The starting design was a 93-residue minibinder set against a TNT domain-containing protein from Amycolatopsis.

Target sequence: MPEYAWPPGELYPEGGTAEGEPEVLAEGVVLDRFGDPRGRVFAPDGTPFARRSLPPPVRDAGYRRYRVLRDLPVWRAVSAPWFGQPGGGERYRAVYSADELVTLGYLADITFEEGAAQ

Starting binder: LTEEELQELIEIGKKQLAPEKLSASRFPDRKKIVKDYKKEFKKQLKKAKKKYDFKKPKQAQIGVFVAAYRAEKKVMKKAKKKHPDVKVEDDYV

Predicted structure:
């Protein structure tokens, strides 16, 4: 039953205020995300949760930080206001999930590395 | 970007909706959805090769990714319309 009312894709492509654009994230860029590691959506490291326009329970569903190890193509969009959240943060959707990107060598999981993402 | 790396990116794009991928696996006709995706990816790759210069590594990366992205969006839009009760929300996050 707990289905979220996701932003309709016709009005909010990629959950954003506009369609978005492809971008290549360079080696060294730091990302993070909330949620199960099988998700494909990231944000710039440190983006406040409210700017991500995610359902509130996702805040407690896990948190990981990643460093890009080699050029990573993503679809970049700006999160629309949704779920009672203001949005406005950048969101990146990749082809593979976070855990797949780590296995493939595109990302390193740096969640607990001191100074890596600071 | 070497030729081997480009072929790897193309293979990744072709397999995005493979049976082991979560979004397609929830649909009762997932094998057809994967087949349709692979066919659509080839079409989108041809369009991307007209728009991006695949001799330039960054443009080739973008072109392959755009092809995969647009193929997924098109195939999944049709699949969601055909099966409106199938839950795919975890791909959204």
């Amino acid at each position: 039953m707990p289905e979220y009312a996701w932003p309709p894709g016709e009005l909010y492509p990629e959950g954003g205020t506009a369609e978005g654009e492809p971008e290549v994230l360079a080696e060294g860029v730091v990302l993070d995300r909330f949620g199960d590691p099988r998700g494909r959506v990231f944000a710039p490291d440190g983006t406040p949760f409210a700017r991500r326009s995610l359902p509130p329970p996702v805040r407690d569903a896990g948190y990981r930080r990643y460093r890009v190890l080699r050029d990573l193509p993503v679809w970049r969009a700006v999160s629309a206001p949704w779920f009672g959240q203001p949005g406005g943060g950048e969101r990146y959707r990749a082809v593979y999930s976070a855990d797949e990107l780590v296995t493939l060598g595109y990302l390193a999981d740096i969640t607990f590395e001191e100074g890596a993402a600071q | 970007l070497t030729e081997e790396e480009l072929q790897e990116l193309i293979e990744i794009g072709k397999k995005q909706l493979a049976p082991e991928k979560l979004s397609a696996s929830r649909f009762p006709d997932r094998k057809k959805i994967v087949k349709d995706y692979k066919k659509e990816f080839k079409k989108q790759l041809k369009k991307a090769k007209k728009k991006y210069d695949f001799k330039k590594p960054k443009q080739a990366q973008i072109g392959v990714f755009v092809a995969a992205y647009r193929a997924e969006k098109k195939v999944m839009k049709k699949a969601k319309k055909k099966h409106p009760d199938v839950k795919v929300e975890d791909d959204y996050v």

The binder's fourth helix supplied much of the interface. Its Ile62, Phe65 and Val66 covered a hydrophobic patch formed by the target's Pro22, Val24, Pro73, Val74, Trp75 and Val95. Further along, Tyr69, Glu72 and Lys73 faced the target's charged Glu14, Arg40 and Arg93. The binder's Lys21 paired with the target's Glu100, and its C-terminal tail rested on the target's Trp6. All structures and binding outcomes here were computed by a prediction model, not measured.

## Mutant 1: A68Q

A68Q made for a better predicted binder and became the baseline. Ala68, on the fourth helix, had only grazed the target's Val95, whereas glutamine settled against it. The longer side chain probably filled space that a methyl group could not reach.

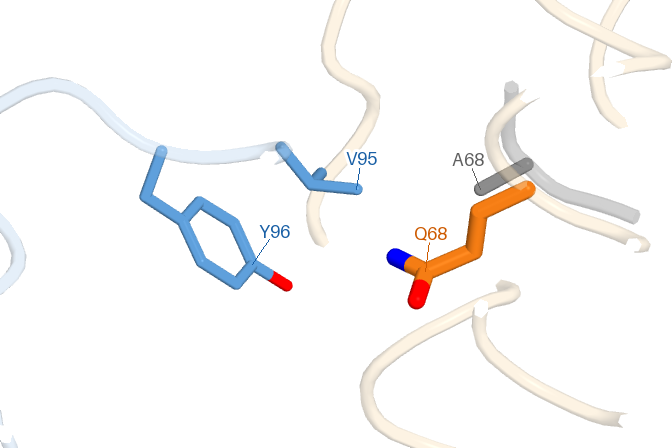
A68Q beside the target's Val95 and Tyr96, with the old side chain in gray, the new one in orange and target residues in blue. In every panel, a dashed line is a polar contact in that particular model; the text counts only contacts that most of the models share.

## Mutant 2: Y52R/Y69R/R70L

The modeled complex suggested that Y52R/Y69R/R70L loosened binding, so the baseline stayed. Loop position 52 only brushed the target's Pro22 either way. On the fourth helix, Arg69 traded tyrosine's hydrogen bond to the target's Glu14 for a salt bridge, but brought positive charge close to the target's Arg40 and Arg93. Leu70 gave up a salt bridge to the target's Glu19. Repulsion and the lost pair were both plausible costs, though they could not be separated.

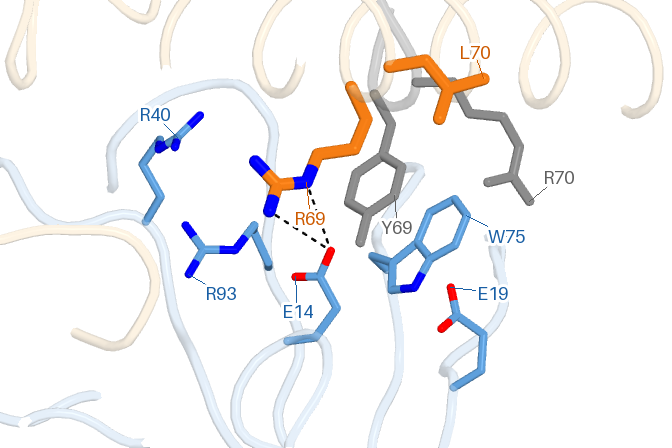
Y69R and R70L with the target's Glu14, Glu19, Arg40, Trp75 and Arg93.

## Mutant 3: K21R

With K21R, the target was expected to be held about equally tightly, and the replacement was not kept. This second-helix position retained its salt bridge to the target's Glu100. Arginine added a hydrogen bond to the backbone of the target's Val95 but also approached its Arg40, so gains and costs may have canceled.

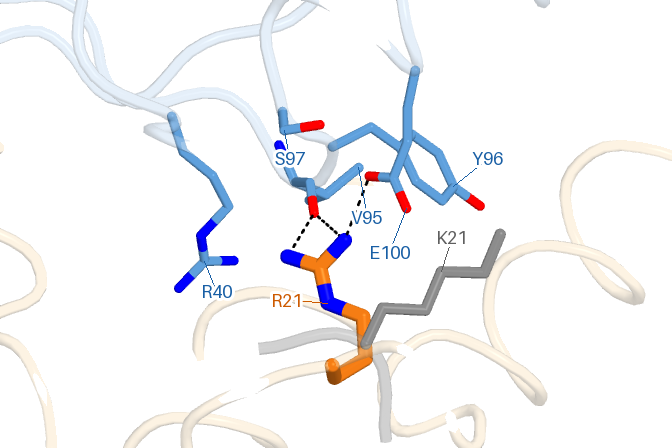
K21R with the target's Arg40, Val95 and Glu100.

## Mutant 4: Y92T

The predicted effect of Y92T on binding was neutral, leaving the baseline in place. In the tail, Tyr92 had lain against the target's Trp6, Pro7 and Gly15 and hydrogen-bonded to the Pro7 backbone. Threonine kept only the Trp6 contact. New bonds elsewhere, from the binder's Gln16 to the target's Val95 backbone and from its Lys87 to the target's Glu3, may have compensated.

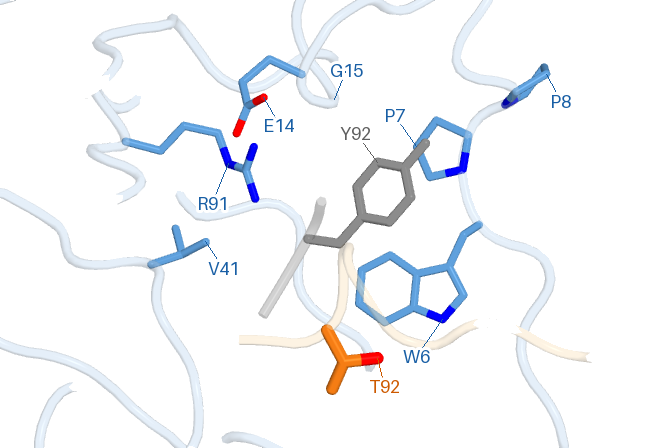
Y92T with the target's Trp6, Pro7 and Gly15.

## Mutant 5: L9R

L9R made for an essentially unchanged binder in the prediction and was set aside. Leu9, on the first helix, had just skimmed the target's Tyr106. Arginine skimmed both Tyr106 and Asp71 without forming a salt bridge, which suggested a position too peripheral to matter much.

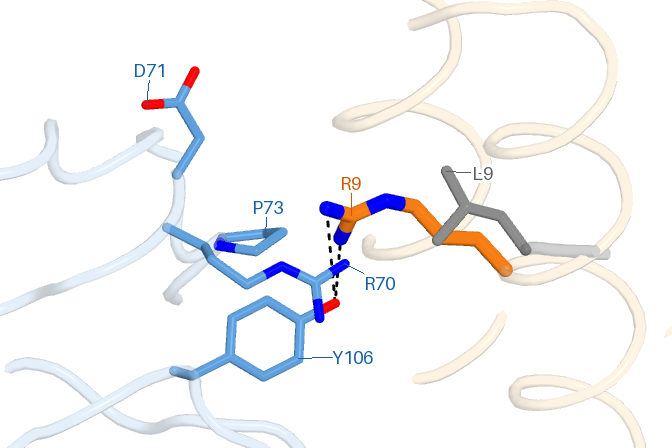
L9R near the target's Asp71 and Tyr106.

## Mutant 6: A18V/F65H/V93L

Modeling suggested that A18V/F65H/V93L greatly loosened binding, and it was discarded. Loop position 18 had no lasting target contact before or after. In the tail, Leu93 stayed on the target's Trp6 and added backbone hydrogen bonds to its Arg33 and Val41.

On the fourth helix, His65 kept the target's Pro73 and Val74 and hydrogen-bonded to the Val74 backbone, but lost phenylalanine's contacts with Pro22, Trp75 and Val95. A smaller, more polar ring on this hydrophobic patch was the likeliest cause, although F65H was never tested alone.

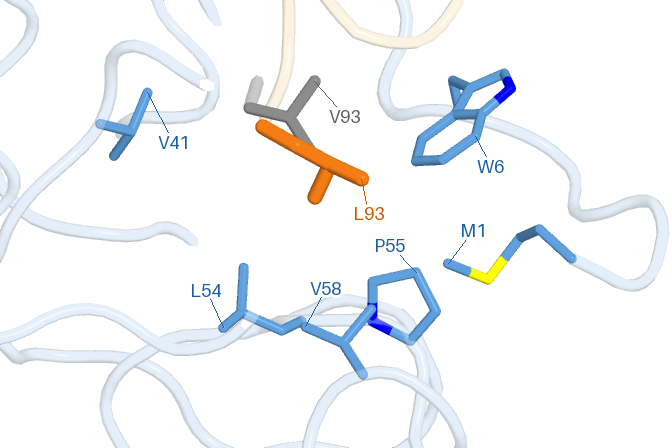
V93L with the target's Trp6 and Val41.

## Mutant 7: E20S/K21R/Y69D

With E20S/K21R/Y69D, the target was predicted to be held more tightly, and this became the baseline. On the second helix, Glu20 had made no lasting contact, while Ser20 hydrogen-bonded to the target's Glu100 through both side chain and backbone. Position 21 gave up its salt bridge to Glu100 and lay against the target's Arg40, despite their like charges.

Asp69 exchanged tyrosine's contacts with the target's Glu14, Trp75 and Arg93 for a salt bridge to Arg93. The binder's Gln68 also gained a hydrogen bond to the target's Tyr96. Removing an acid near Glu100 and adding one near Arg93 both made electrostatic sense, but no single replacement could be credited.

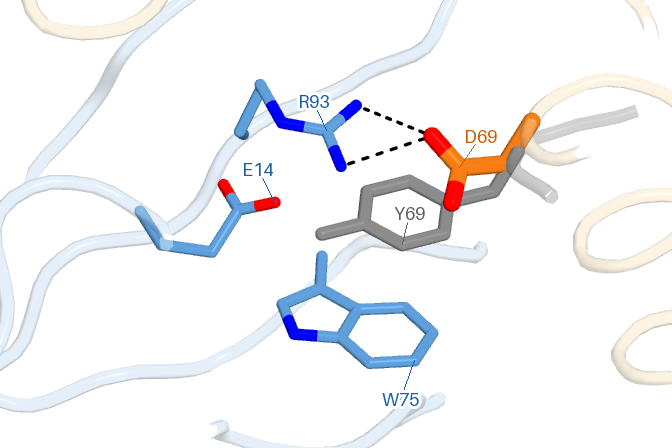
Y69D with the target's Glu14, Trp75 and Arg93.

## Mutant 8: R21E/V66I/E72K

The computed effect of R21E/V66I/E72K was a reduction in binding, so none was carried forward. Glu21 left the target's Arg40 and ended up just within reach of its Glu100. Ile66 kept valine's contact with the target's Pro22 and added Trp75. On the fourth helix, Lys72 hydrogen-bonded to the target's Val95 backbone but replaced a salt bridge to Arg40 with a like-charge encounter. Either charge reversal could have outweighed the extra packing.

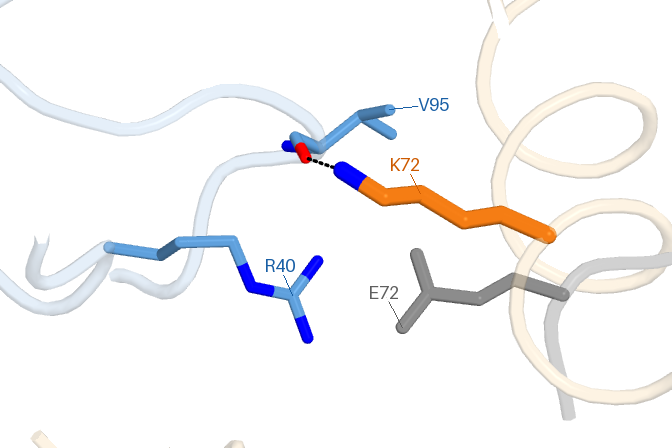
E72K with the target's Arg40 and Val95.

## Mutant 9: R21L

R21L made for a worse predicted binder and was dropped. Arg21 had rested against the target's Arg40, while leucine found no stable contact. Arginines can stack their flat guanidinium groups despite sharing a charge, so a long polar side chain may have suited this spot better than a shorter hydrophobic one.

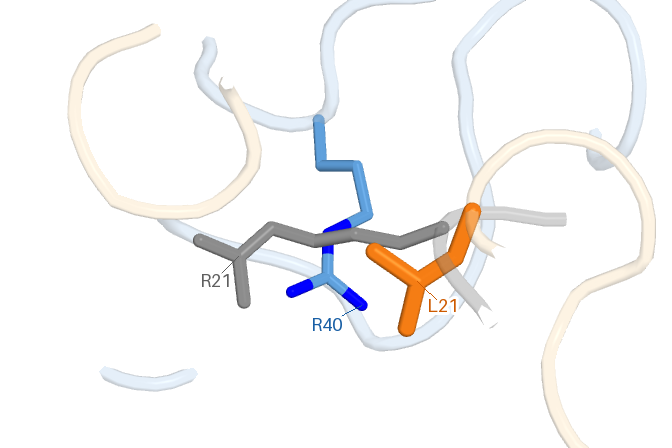
R21L beside the target's Arg40.

## Mutant 10: Y92D

The modeled complex indicated that Y92D loosened binding, and the baseline was retained. Tyr92 had covered the target's Trp6, Pro7, Glu14 and Gly15, whereas aspartate made only glancing contact with Trp6, Val41 and Arg91. The binder's neighboring Asp90 also lost Trp6, and its Asp91 lost a backbone hydrogen bond to the target's Arg91. Since threonine had kept Trp6 and been tolerated on an earlier baseline, losing hold of that tryptophan probably mattered more than losing the tyrosine ring.

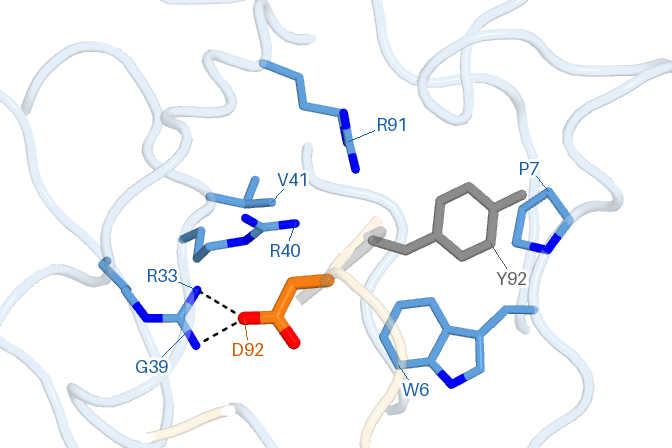
Y92D with the target's Trp6, Pro7, Val41 and Arg91.

## Mutant 11: L17Y

With L17Y, the target was expected to be held about as tightly as before, so leucine stayed. Both residues at this loop position leaned on the target's Tyr96 and hydrogen-bonded to it through their backbone. Tyrosine also reached the target's Leu104, but that brought no evident gain.

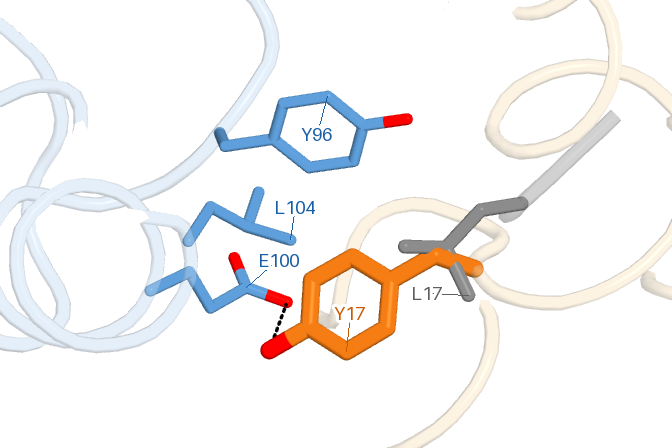
L17Y with the target's Tyr96, Glu100 and Leu104.

## Mutant 12: Q16D

The predicted effect of Q16D was an improvement in binding, making it the new baseline. In this setting, neither glutamine nor aspartate made lasting contact with the target, so contacts did not explain the result. Aspartate might have steadied the loop leading into the binder's Leu17 and Pro19, but that remained speculation.

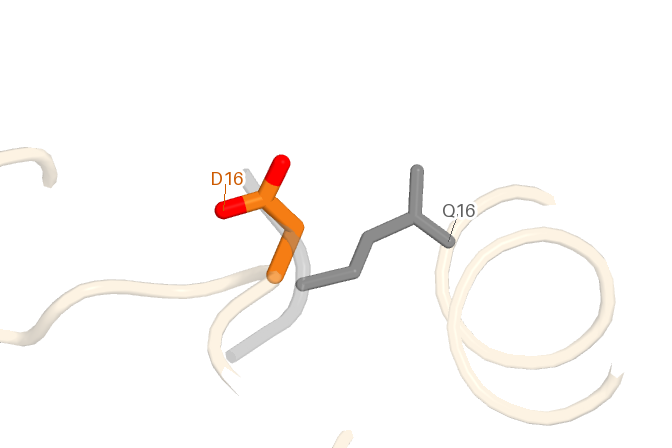
Q16D, with no target residue close enough to be drawn.

## Mutant 13: L9M/R21Y/E72Y

L9M/R21Y/E72Y made for a far worse binder in the model and was rejected. Met9 lost leucine's faint touch on the target's Tyr106. Tyr21 left the target's Arg40 and made a backbone hydrogen bond to its Glu100, while Tyr72 lay against Arg40 without glutamate's salt bridge. The binder's Gln68 also lost its hydrogen bond to the target's Tyr96. Changing both residues that engaged Arg40 was a plausible cause, though their shares were unknown.

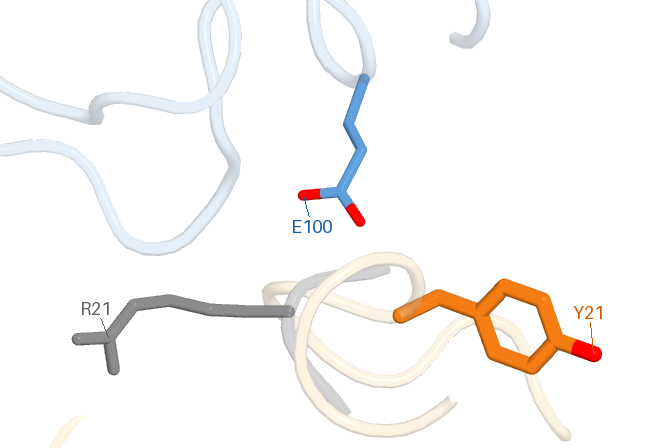
R21Y near the target's Glu100, with the old binder laid onto the new pose.

## Mutant 14: E72K

The prediction was that E72K alone greatly loosened binding, so Glu72 stayed. Lysine again hydrogen-bonded to the target's Val95 backbone while turning attraction to Arg40 into likely repulsion. The binder's Leu17 also lost its backbone hydrogen bond to the target's Tyr96, and its Pro19 came off Val95 and Tyr96. This isolated replacement was the clearest evidence that position 72 favored an acid. The contacts did not settle why mutant 8, which also carried it, had suffered less.

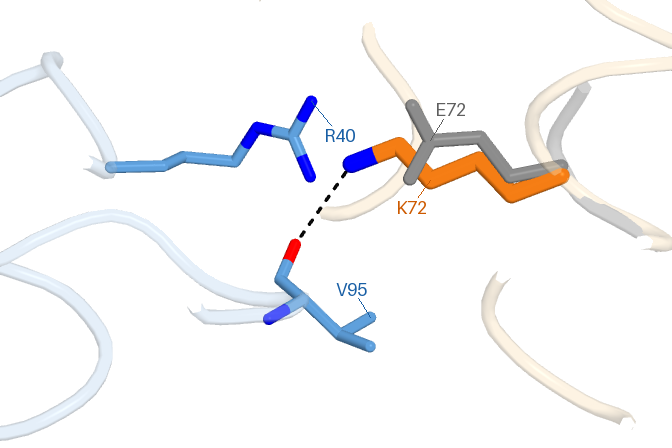
E72K with the target's Arg40 and Val95.

## Mutant 15: Q61E

With Q61E, the predicted hold on the target was about the same, and the baseline stood. Gln61, on the fourth helix, had rested on the target's Val24. Glutamate lost that contact and sat near the target's Asp71. The like charges carried no evident penalty, perhaps because solvent screened them at the edge of the interface.

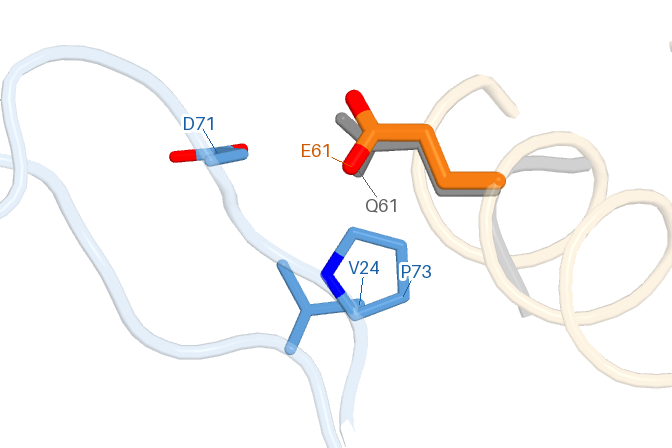
Q61E with the target's Val24, Asp71 and Pro73.

## Mutant 16: Q61N

The computed effect of Q61N on binding was neutral, so glutamine remained. Asparagine exchanged the contact with the target's Val24 for packing on its Pro73 and a hydrogen bond to its Asp71 backbone. Together with Q61E, this suggested that position 61 accepted several polar side chains.

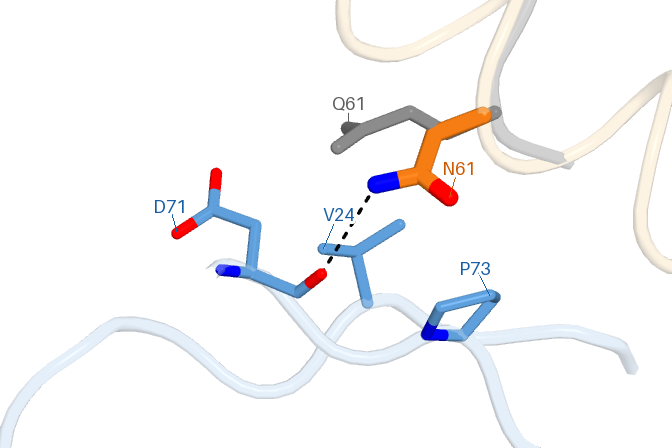
Q61N with the target's Val24, Asp71 and Pro73.

## What the predictions favored

The best design was mutant 12, carrying Q16D/E20S/K21R/A68Q/Y69D. It was predicted to bind far better than the starting design, with a confidently modeled interface.

Final binder: LTEEELQELIEIGKKDLAPSRLSASRFPDRKKIVKDYKKEFKKQLKKAKKKYDFKKPKQAQIGVFVAQDRAEKKVMKKAKKKHPDVKVEDDYV

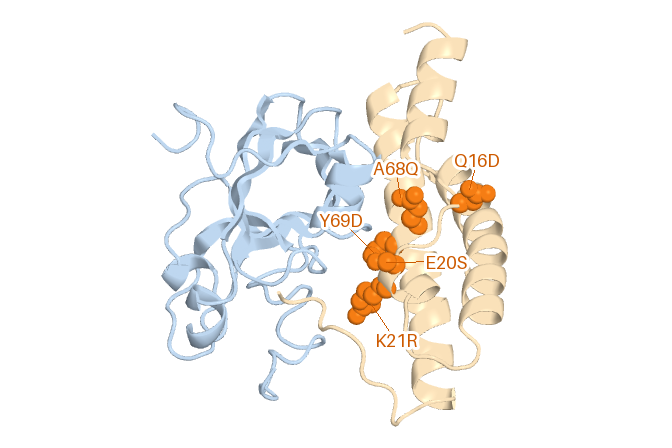
The whole final complex, with the target in pale blue, the binder in pale orange and side chains that differ from the start as orange spheres.

The predictions favored a hydrophobic center on the fourth helix, with Phe65 spanning the target's Pro22, Pro73, Val74, Trp75, Ala94 and Val95, supported by Ile62 and Val66. Beside it, glutamine at binder position 68 reached the target's Val95 and Tyr96 better than alanine.

The target's Arg40 and Arg93 were best met by acids at binder positions 72 and 69, with the stronger evidence for Glu72, while the binder's Lys73 paired with the target's Glu14. The favored second helix had a small hydrogen-bonding Ser20 at the target's Glu100 and a long basic residue at 21. Ser20 and Asp69 were supported only as part of a combination, and Asp16 helped without direct contact. The binder's Leu17 and Pro19 held the target's Tyr96, and its tail needed a residue at 92 that stayed on the target's Trp6.

The predictions argued against lysine at 72, leucine at 21 and aspartate at 92, and less directly against histidine at 65 and arginine at 69. The single replacements tried at 9, 17 and 61 made little predicted difference.